# Fitting a nanobody to a bacterial isomerase

The target was 5-carboxymethyl-2-hydroxymuconate isomerase from an unclassified Marinomonas, possibly just one domain of it. The site comprised a largely helical stretch bearing many charged side chains, together with nearby hydrophobic residues. The binder was a 117-residue nanobody (VHH).

Target sequence: MPHCIIEYASALKGQIEIETLMDKVTEGCLKSALFELKDIKTRAISYDYYQSAGQTDNADFIHIEVKLLAGRNMLQRKLLSKSILDSVLVLPLAKVSVTVEINDLDTECYAKQILN

Starting nanobody: QVQLVESGGGLVQAGGSLRLSCAASGITFSSVSMAWYRQDPGKQRALVARIGRFGAIRYDDSVKGRFTISRDNAKNTVHLQMNSLKPEDTAVYYCNALPSNTYERYWGQGTQVTVSS

Backbone model:
Amino acid sequence: MPHCIIEYASALKGQIEIETLMDKVTEGCLKSALFELKDIKTRAISYDYYQSAGQTDNADFIHIEVKLLAGRNMLQRKLLSKSILDSVLVLPLAKVSVTVEINDLDTECYAKQILN
Amino acid sequence: QVQLVESGGGLVQAGGSLRLSCAASGITFSSVSMAWYRQDPGKQRALVARIGRFGAIRYDDSVKGRFTISRDNAKNTVHLQMNSLKPEDTAVYYCNALPSNTYERYWGQGTQVTVSS
Repeated sequence: MPHCIIEYASALKGQIEIETLMDKVTEGCLKSALFELKDIKTRAISYDYYQSAGQTDNADFIHIEVKLLAGRNMLQRKLLSKSILDSVLVLPLAKVSVTVEINDLDTECYAKQILN
Repeated sequence: QVQLVESGGGLVQAGGSLRLSCAASGITFSSVSMAWYRQDPGKQRALVARIGRFGAIRYDDSVKGRFTISRDNAKNTVHLQMNSLKPEDTAVYYCNALPSNTYERYWGQGTQVTVSS
């Protein structure tokens, strides 16, 4: 487990392939050495309406939330966010804010079942 | 040198099926997203289907449910299974590779698909 949830400005659809952005987020998770590939869940949703405090030219964004089970220390979580950010910044992005957020889940409240 | 070689195109009657294949060489296949594009005369190439390094798939709405993209990393190939073909599917189909680290697109020479009514 982690769940990697990507929110992005719909204007970016003309700049990059979203599948490549998802690949870079997954790659960043792998480079952190915290997860197995088979456990990483990545998905994305675009927003048509967004703003940033009167700065329309700098309003474009990519925000990445990583939800994971608790138990990693601060250094591991810092390295995770950095690894994801560095992997995404390889892409030819311009005039976009990229942010990564690491959120622990309550492990005792997490339930999972794979249906075949 | 990166090479993408398409095969499997041809002439088929409406309602029929074709399977396009693309063999890639000179590239680390596991590091690239692969796609099929089509080109109509006088138009820009348009995405038909894309498959990411880790299995994310996108289809153009006009082919969703009829076409299936897949990749075989062991054989360095990407495939497009084209079912329920329509005359509107007639085009030159191109294989595309996009390495995420260079973001430099590579193209095959194209294969003609012709669907007769």

Every structure and binding outcome here was computed, and none was measured. Residues are numbered sequentially along each chain, without an antibody numbering scheme. All mutations were in the nanobody, and each mutant was compared with its parent, the best design up to that point.

## The binder loops along the target helix

Gly52Val + Arg58Lys + Leu98Phe was predicted to weaken binding greatly, and the parent was kept. In CDR2, Gly52 had only grazed target Asp23, while Arg58 had formed salt bridges with target Glu17 and Glu19. Leu98, in CDR3, had rested against the same Glu17. The mutant could not be placed reliably on the target, and no single mutation could be blamed.

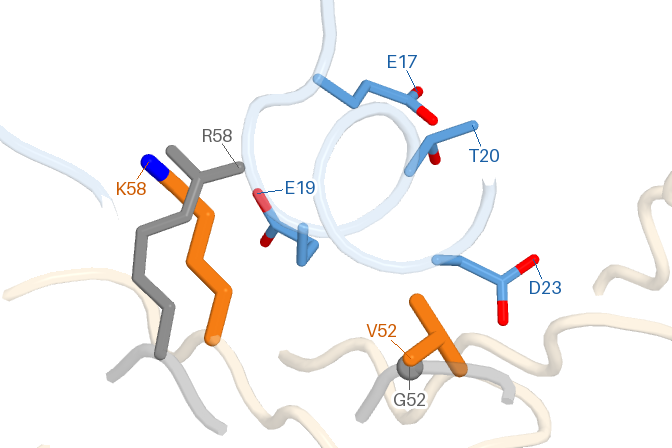
Arg58Lys and Gly52Val near target Glu17, Glu19, Thr20 and Asp23, with old side chains gray, new ones orange and target residues blue. These views use one predicted model apiece and draw its polar contacts as dashes; the text goes by what most predictions agree on, which may be fewer bonds.

The binder with Ser100Thr was expected to bind more avidly than its parent, and it became the new parent. This CDR3 serine had merely brushed target Thr20, Lys24, Glu27, Val90 and Leu91, whereas threonine settled against Thr20. Its extra methyl group probably filled a small gap.

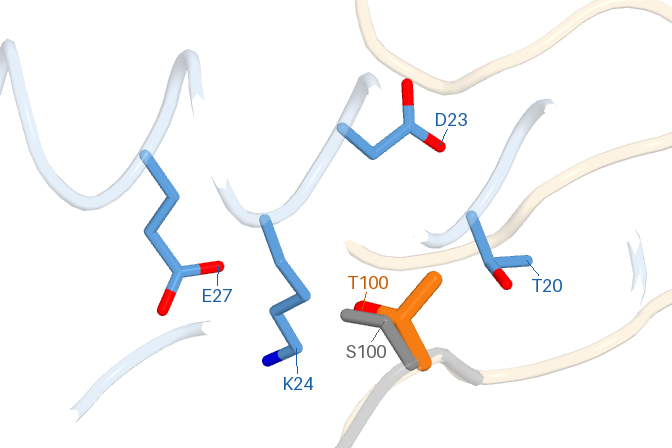
Ser100Thr near target Thr20, Asp23, Lys24 and Glu27.

For predicted binding, Arg50His + Phe54Ser + Asn101Ile was very harmful, and it was discarded. In CDR2, Arg50 had formed a salt bridge with target Glu17, and Phe54 had lain against target Asp23, Thr26, Glu27, Leu30 and Leu37. Asn101, in CDR3, had hydrogen-bonded to target Lys24. A charge, an aromatic ring and a polar amide disappeared together, and no dependable complex emerged.

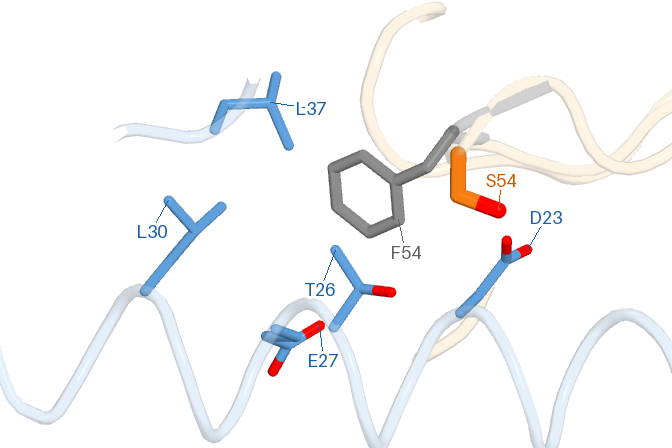
Phe54Ser, overlaid on the parent's pose, near target Asp23, Thr26, Glu27, Leu30 and Leu37.

Ser31Leu weakened modelled binding and was not kept. Neither side chain at this CDR1 position touched the target consistently. Elsewhere, binder Leu98 lost its contact with target Glu17, but the contacts did not reveal how the mutation caused this.

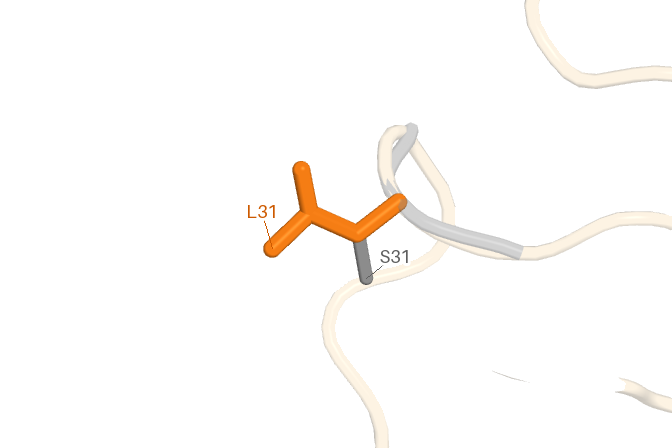
Ser31Leu, with no target residue close enough to be drawn.

The Thr100Pro mutant was expected to bind far less avidly than the parent, so threonine stayed. Threonine had fitted against target Thr20, but with proline the binding geometry became uncertain. Proline restricts the backbone and lacks an amide hydrogen, so it may have distorted CDR3.

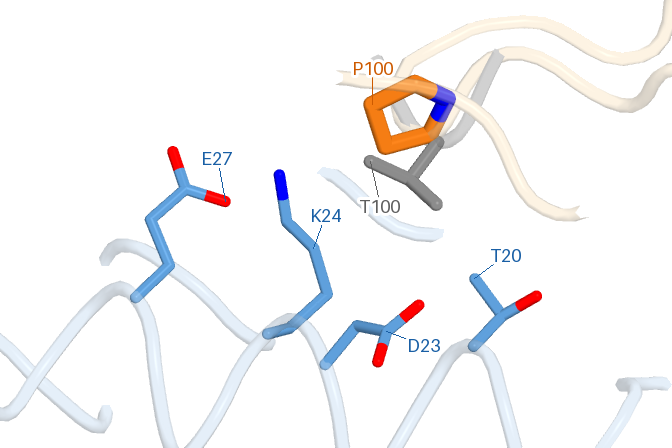
Thr100Pro near target Thr20, Asp23, Lys24 and Glu27.

## Around target Asp23

Arg53Val was beneficial for predicted binding and was carried forward. This CDR2 arginine had formed a salt bridge with target Glu27, but it also sat near the like charge of target Lys24. Valine gave up both interactions while keeping the backbone hydrogen bond and close contact with target Asp23. Binder Tyr37 also gained a hydrogen bond to target Glu17. Relief of repulsion may have outweighed the lost salt bridge.

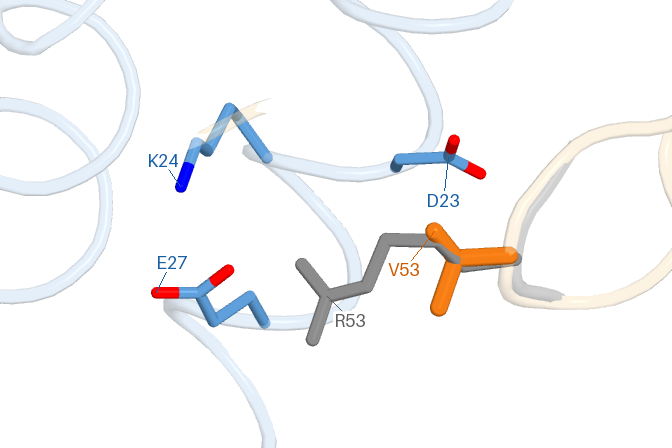
Arg53Val near target Asp23, Lys24 and Glu27.

Gly52Lys sharply weakened predicted binding and was rejected. Glycine had made only glancing contact with target Asp23, and the lysine mutant had no well-defined placement. A positive charge might seem suited to this acidic neighborhood, but there was probably too little room for so long a side chain.

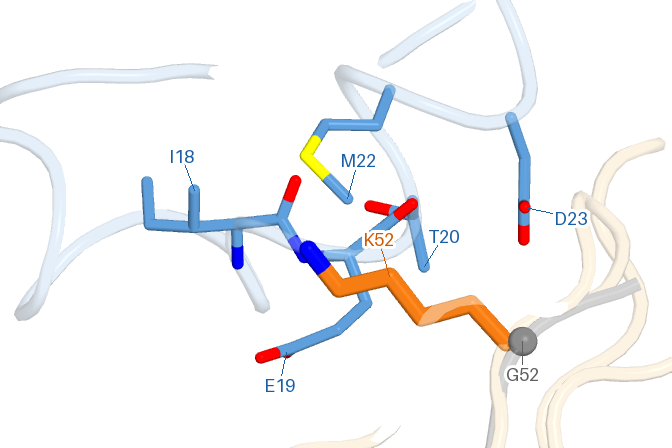
Gly52Lys, overlaid on the parent's pose, near target Glu19, Thr20, Met22 and Asp23.

The binder with Thr100Glu was expected to bind less avidly than the parent and was set aside. Glutamate kept the contact with target Thr20, added a hydrogen bond to it and reached target Asp23. That brought negative charges together, however, and binder Tyr103 lost its own hydrogen bond to Thr20. These costs apparently exceeded the value of the added contacts.

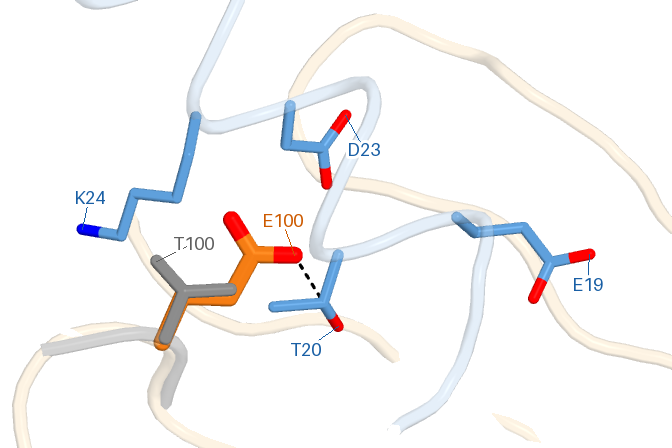
Thr100Glu near target Glu19, Thr20, Asp23 and Lys24.

For modelled binding, Gly52Ser + Pro99Asp + Arg105Tyr was beneficial, and this mutant became the parent. Where glycine had scarcely reached the target, Ser52 lay against target Glu19 and hydrogen-bonded to target Asp23. CDR3 position 99 made no lasting contact before or after. Farther along that loop, Tyr105 replaced arginine's salt bridge to target Glu17 with a hydrogen bond.

Elsewhere, binder Thr100 gained a backbone hydrogen bond to target Lys24. Binder Tyr37 and Tyr103 lost their hydrogen bonds to target Glu17 and Thr20, respectively, and binder Arg50 no longer rested on target Glu19. Serine's small hydroxyl-bearing side chain plausibly suited its acidic neighbors, but the gain could be credited only to the mutations as a set.

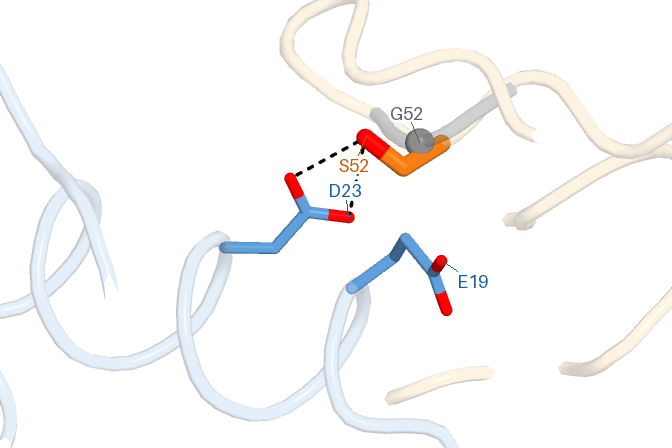
Gly52Ser near target Glu19 and Asp23.

## The CDR3 surface

Leu98Val + Thr100Trp + Asn101Glu greatly weakened predicted binding and was dropped. Binder Leu98 had contacted target Glu17, Thr100 had engaged target Thr20 and Lys24, and Asn101 had also hydrogen-bonded to Lys24. The mutant yielded no trustworthy arrangement. Tryptophan may have crowded the helix, although its effect was not isolated.

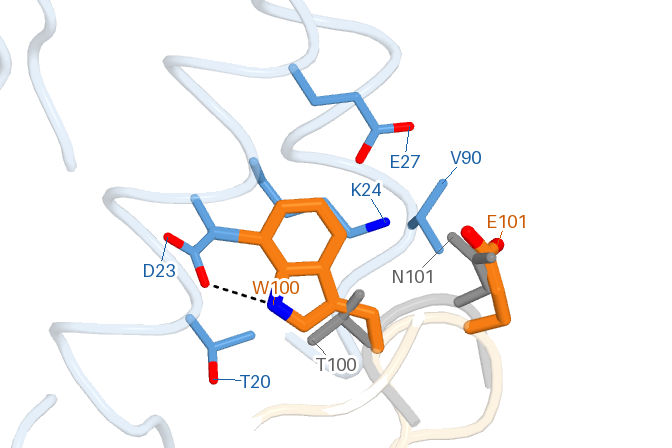
Thr100Trp and Asn101Glu near target Thr20, Asp23, Lys24, Glu27 and Val90.

The Tyr103Phe mutant was expected to bind less avidly than the parent, so tyrosine was retained. It had lain against target Ile16, Thr20, Leu91 and Pro92 while hydrogen-bonding to the backbone of target Glu17. Phenylalanine kept Leu91 and Pro92 and reached target Val90, but lost the rest. Binder Leu98 also lost contact with Glu17. The hydroxyl, the only difference between these side chains, seemed to anchor the ring.

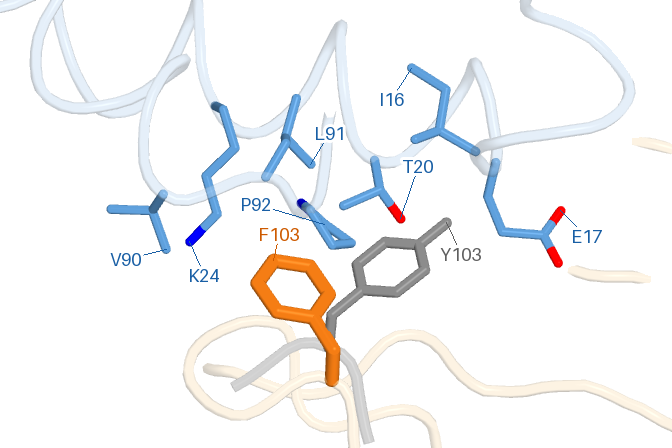
Tyr103Phe near target Ile16, Glu17, Thr20, Val90, Leu91 and Pro92.

## Facing target Glu17 and Glu19

In the prediction, Val53Asn + Arg58His + Tyr105Lys was very harmful to binding, and the parent stood. Binder Val53 had held target Asp23, Arg58 had bridged target Glu17 and Glu19, and Tyr105 had hydrogen-bonded to Glu17. No reliable complex was obtained. Histidine, shorter than arginine and mostly neutral, would be a poor partner for the glutamates, but the other mutations could also have contributed.

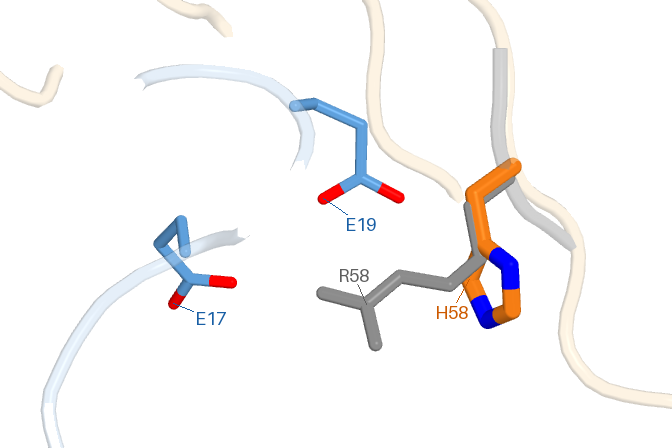
Arg58His, overlaid on the parent's pose, near target Glu17 and Glu19.

Arg50His + Arg58His + Tyr103Asn severely weakened modelled binding and was not adopted. It removed both binder arginines that paired with the target glutamates, along with the ring that covered target Ile16, Leu91 and Pro92. The mutant's position on the target was uncertain, and the charged and hydrophobic losses could not be separated.

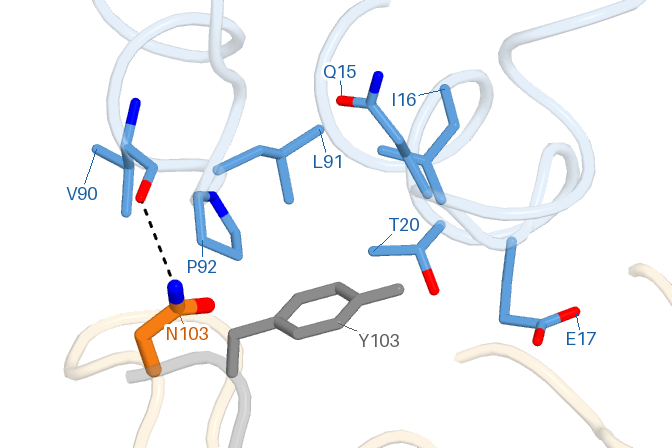
Tyr103Asn near target Ile16, Glu17, Thr20, Leu91 and Pro92.

The binder with Ser52Asp was expected to bind much less avidly than the parent, so serine remained. Serine had touched target Glu19 and hydrogen-bonded to target Asp23, whereas the mutant lacked a convincing fit. Aspartate probably forced both extra bulk and a repelling charge between these acidic residues.

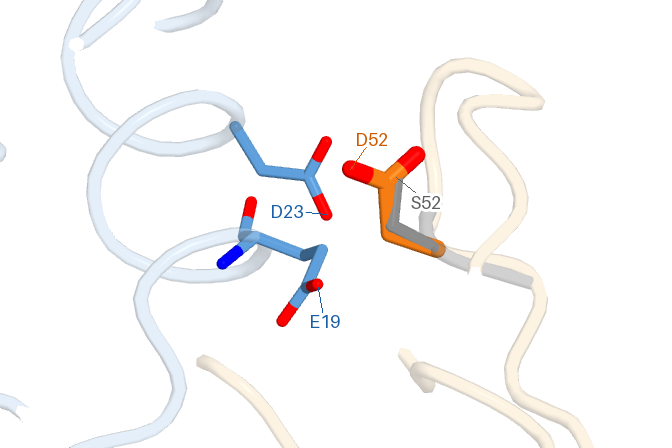
Ser52Asp, overlaid on the parent's pose, near target Glu19 and Asp23.

For predicted binding, Arg50Asn + Ser52Ala + Arg58Ser was highly harmful, and it was discarded. These CDR2 mutations removed the groups that had formed salt bridges with target Glu17 and Glu19 and a hydrogen bond with target Asp23. No dependable placement remained. The short, neutral replacements presumably could not satisfy the acidic surface, though their separate effects were unknown.

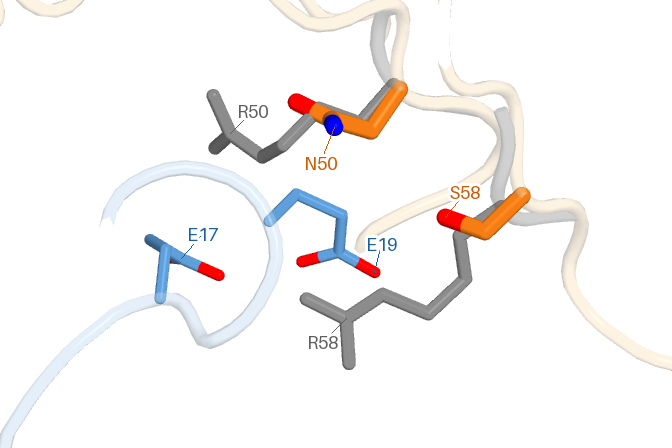
Arg58Ser and Arg50Asn, overlaid on the parent's pose, near target Glu17 and Glu19.

Arg50Glu greatly weakened predicted binding, and the parent was kept. Arginine had rested against target Glu17 in a salt bridge, and the mutant could not be positioned with confidence. Reversing the charge likely turned attraction into repulsion, consistent with the poor showing of every mutant that lost Arg50.

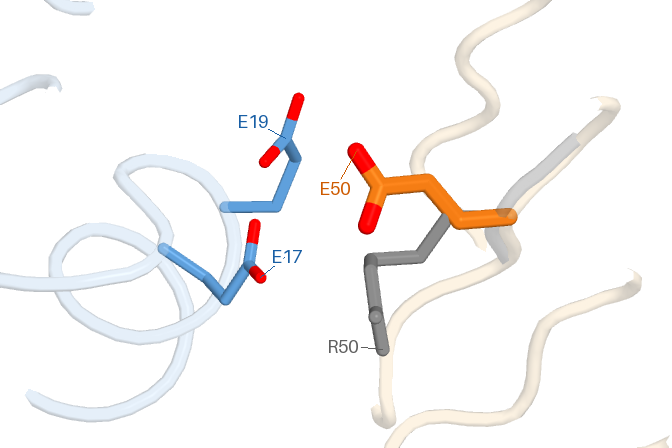
Arg50Glu, overlaid on the parent's pose, near target Glu17 and Glu19.

## The whole interface

The best design overall carried Gly52Ser + Arg53Val + Pro99Asp + Ser100Thr + Arg105Tyr. It had a confidently modelled interface and was predicted to bind far better than the starting nanobody.

Final nanobody: QVQLVESGGGLVQAGGSLRLSCAASGITFSSVSMAWYRQDPGKQRALVARISVFGAIRYDDSVKGRFTISRDNAKNTVHLQMNSLKPEDTAVYYCNALDTNTYEYYWGQGTQVTVSS

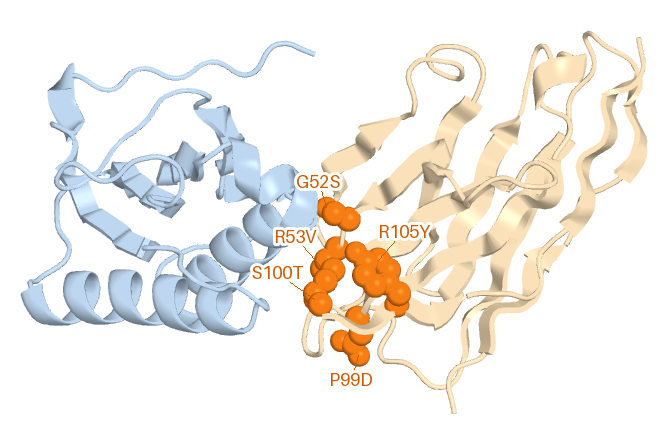
The whole final complex, with the target pale blue, the binder pale orange and side chains that differ from the start as orange spheres.

## What this target wants from a binder

The predictions favored arginines at binder positions 50 and 58, facing the acidic patch of target Glu17 and Glu19, although Arg58 was never mutated alone. Against the target helix, they favored compact, uncharged side chains: serine at 52 and valine at 53 beside Asp23, and threonine at 100 against Thr20.

Aromatic rings covered the hydrophobic flanks. Binder Phe54 reached target Leu30 and Leu37, while Tyr103 covered target Ile16, Leu91 and Pro92 and appeared to need its hydroxyl. Binder Leu98 and Tyr105 at target Glu17, and Asn101 at target Lys24, completed the main contacts. Like Phe54, these were changed only in combination, so their individual value remained uncertain.

The predictions argued against acidic residues at binder positions 50, 52 and 100, a long side chain at 52, proline at 100, leucine at 31 and arginine at 53. They favored a binder that aimed its positive charges at the glutamate patch and met the mixed charges of the helix with small, neutral side chains.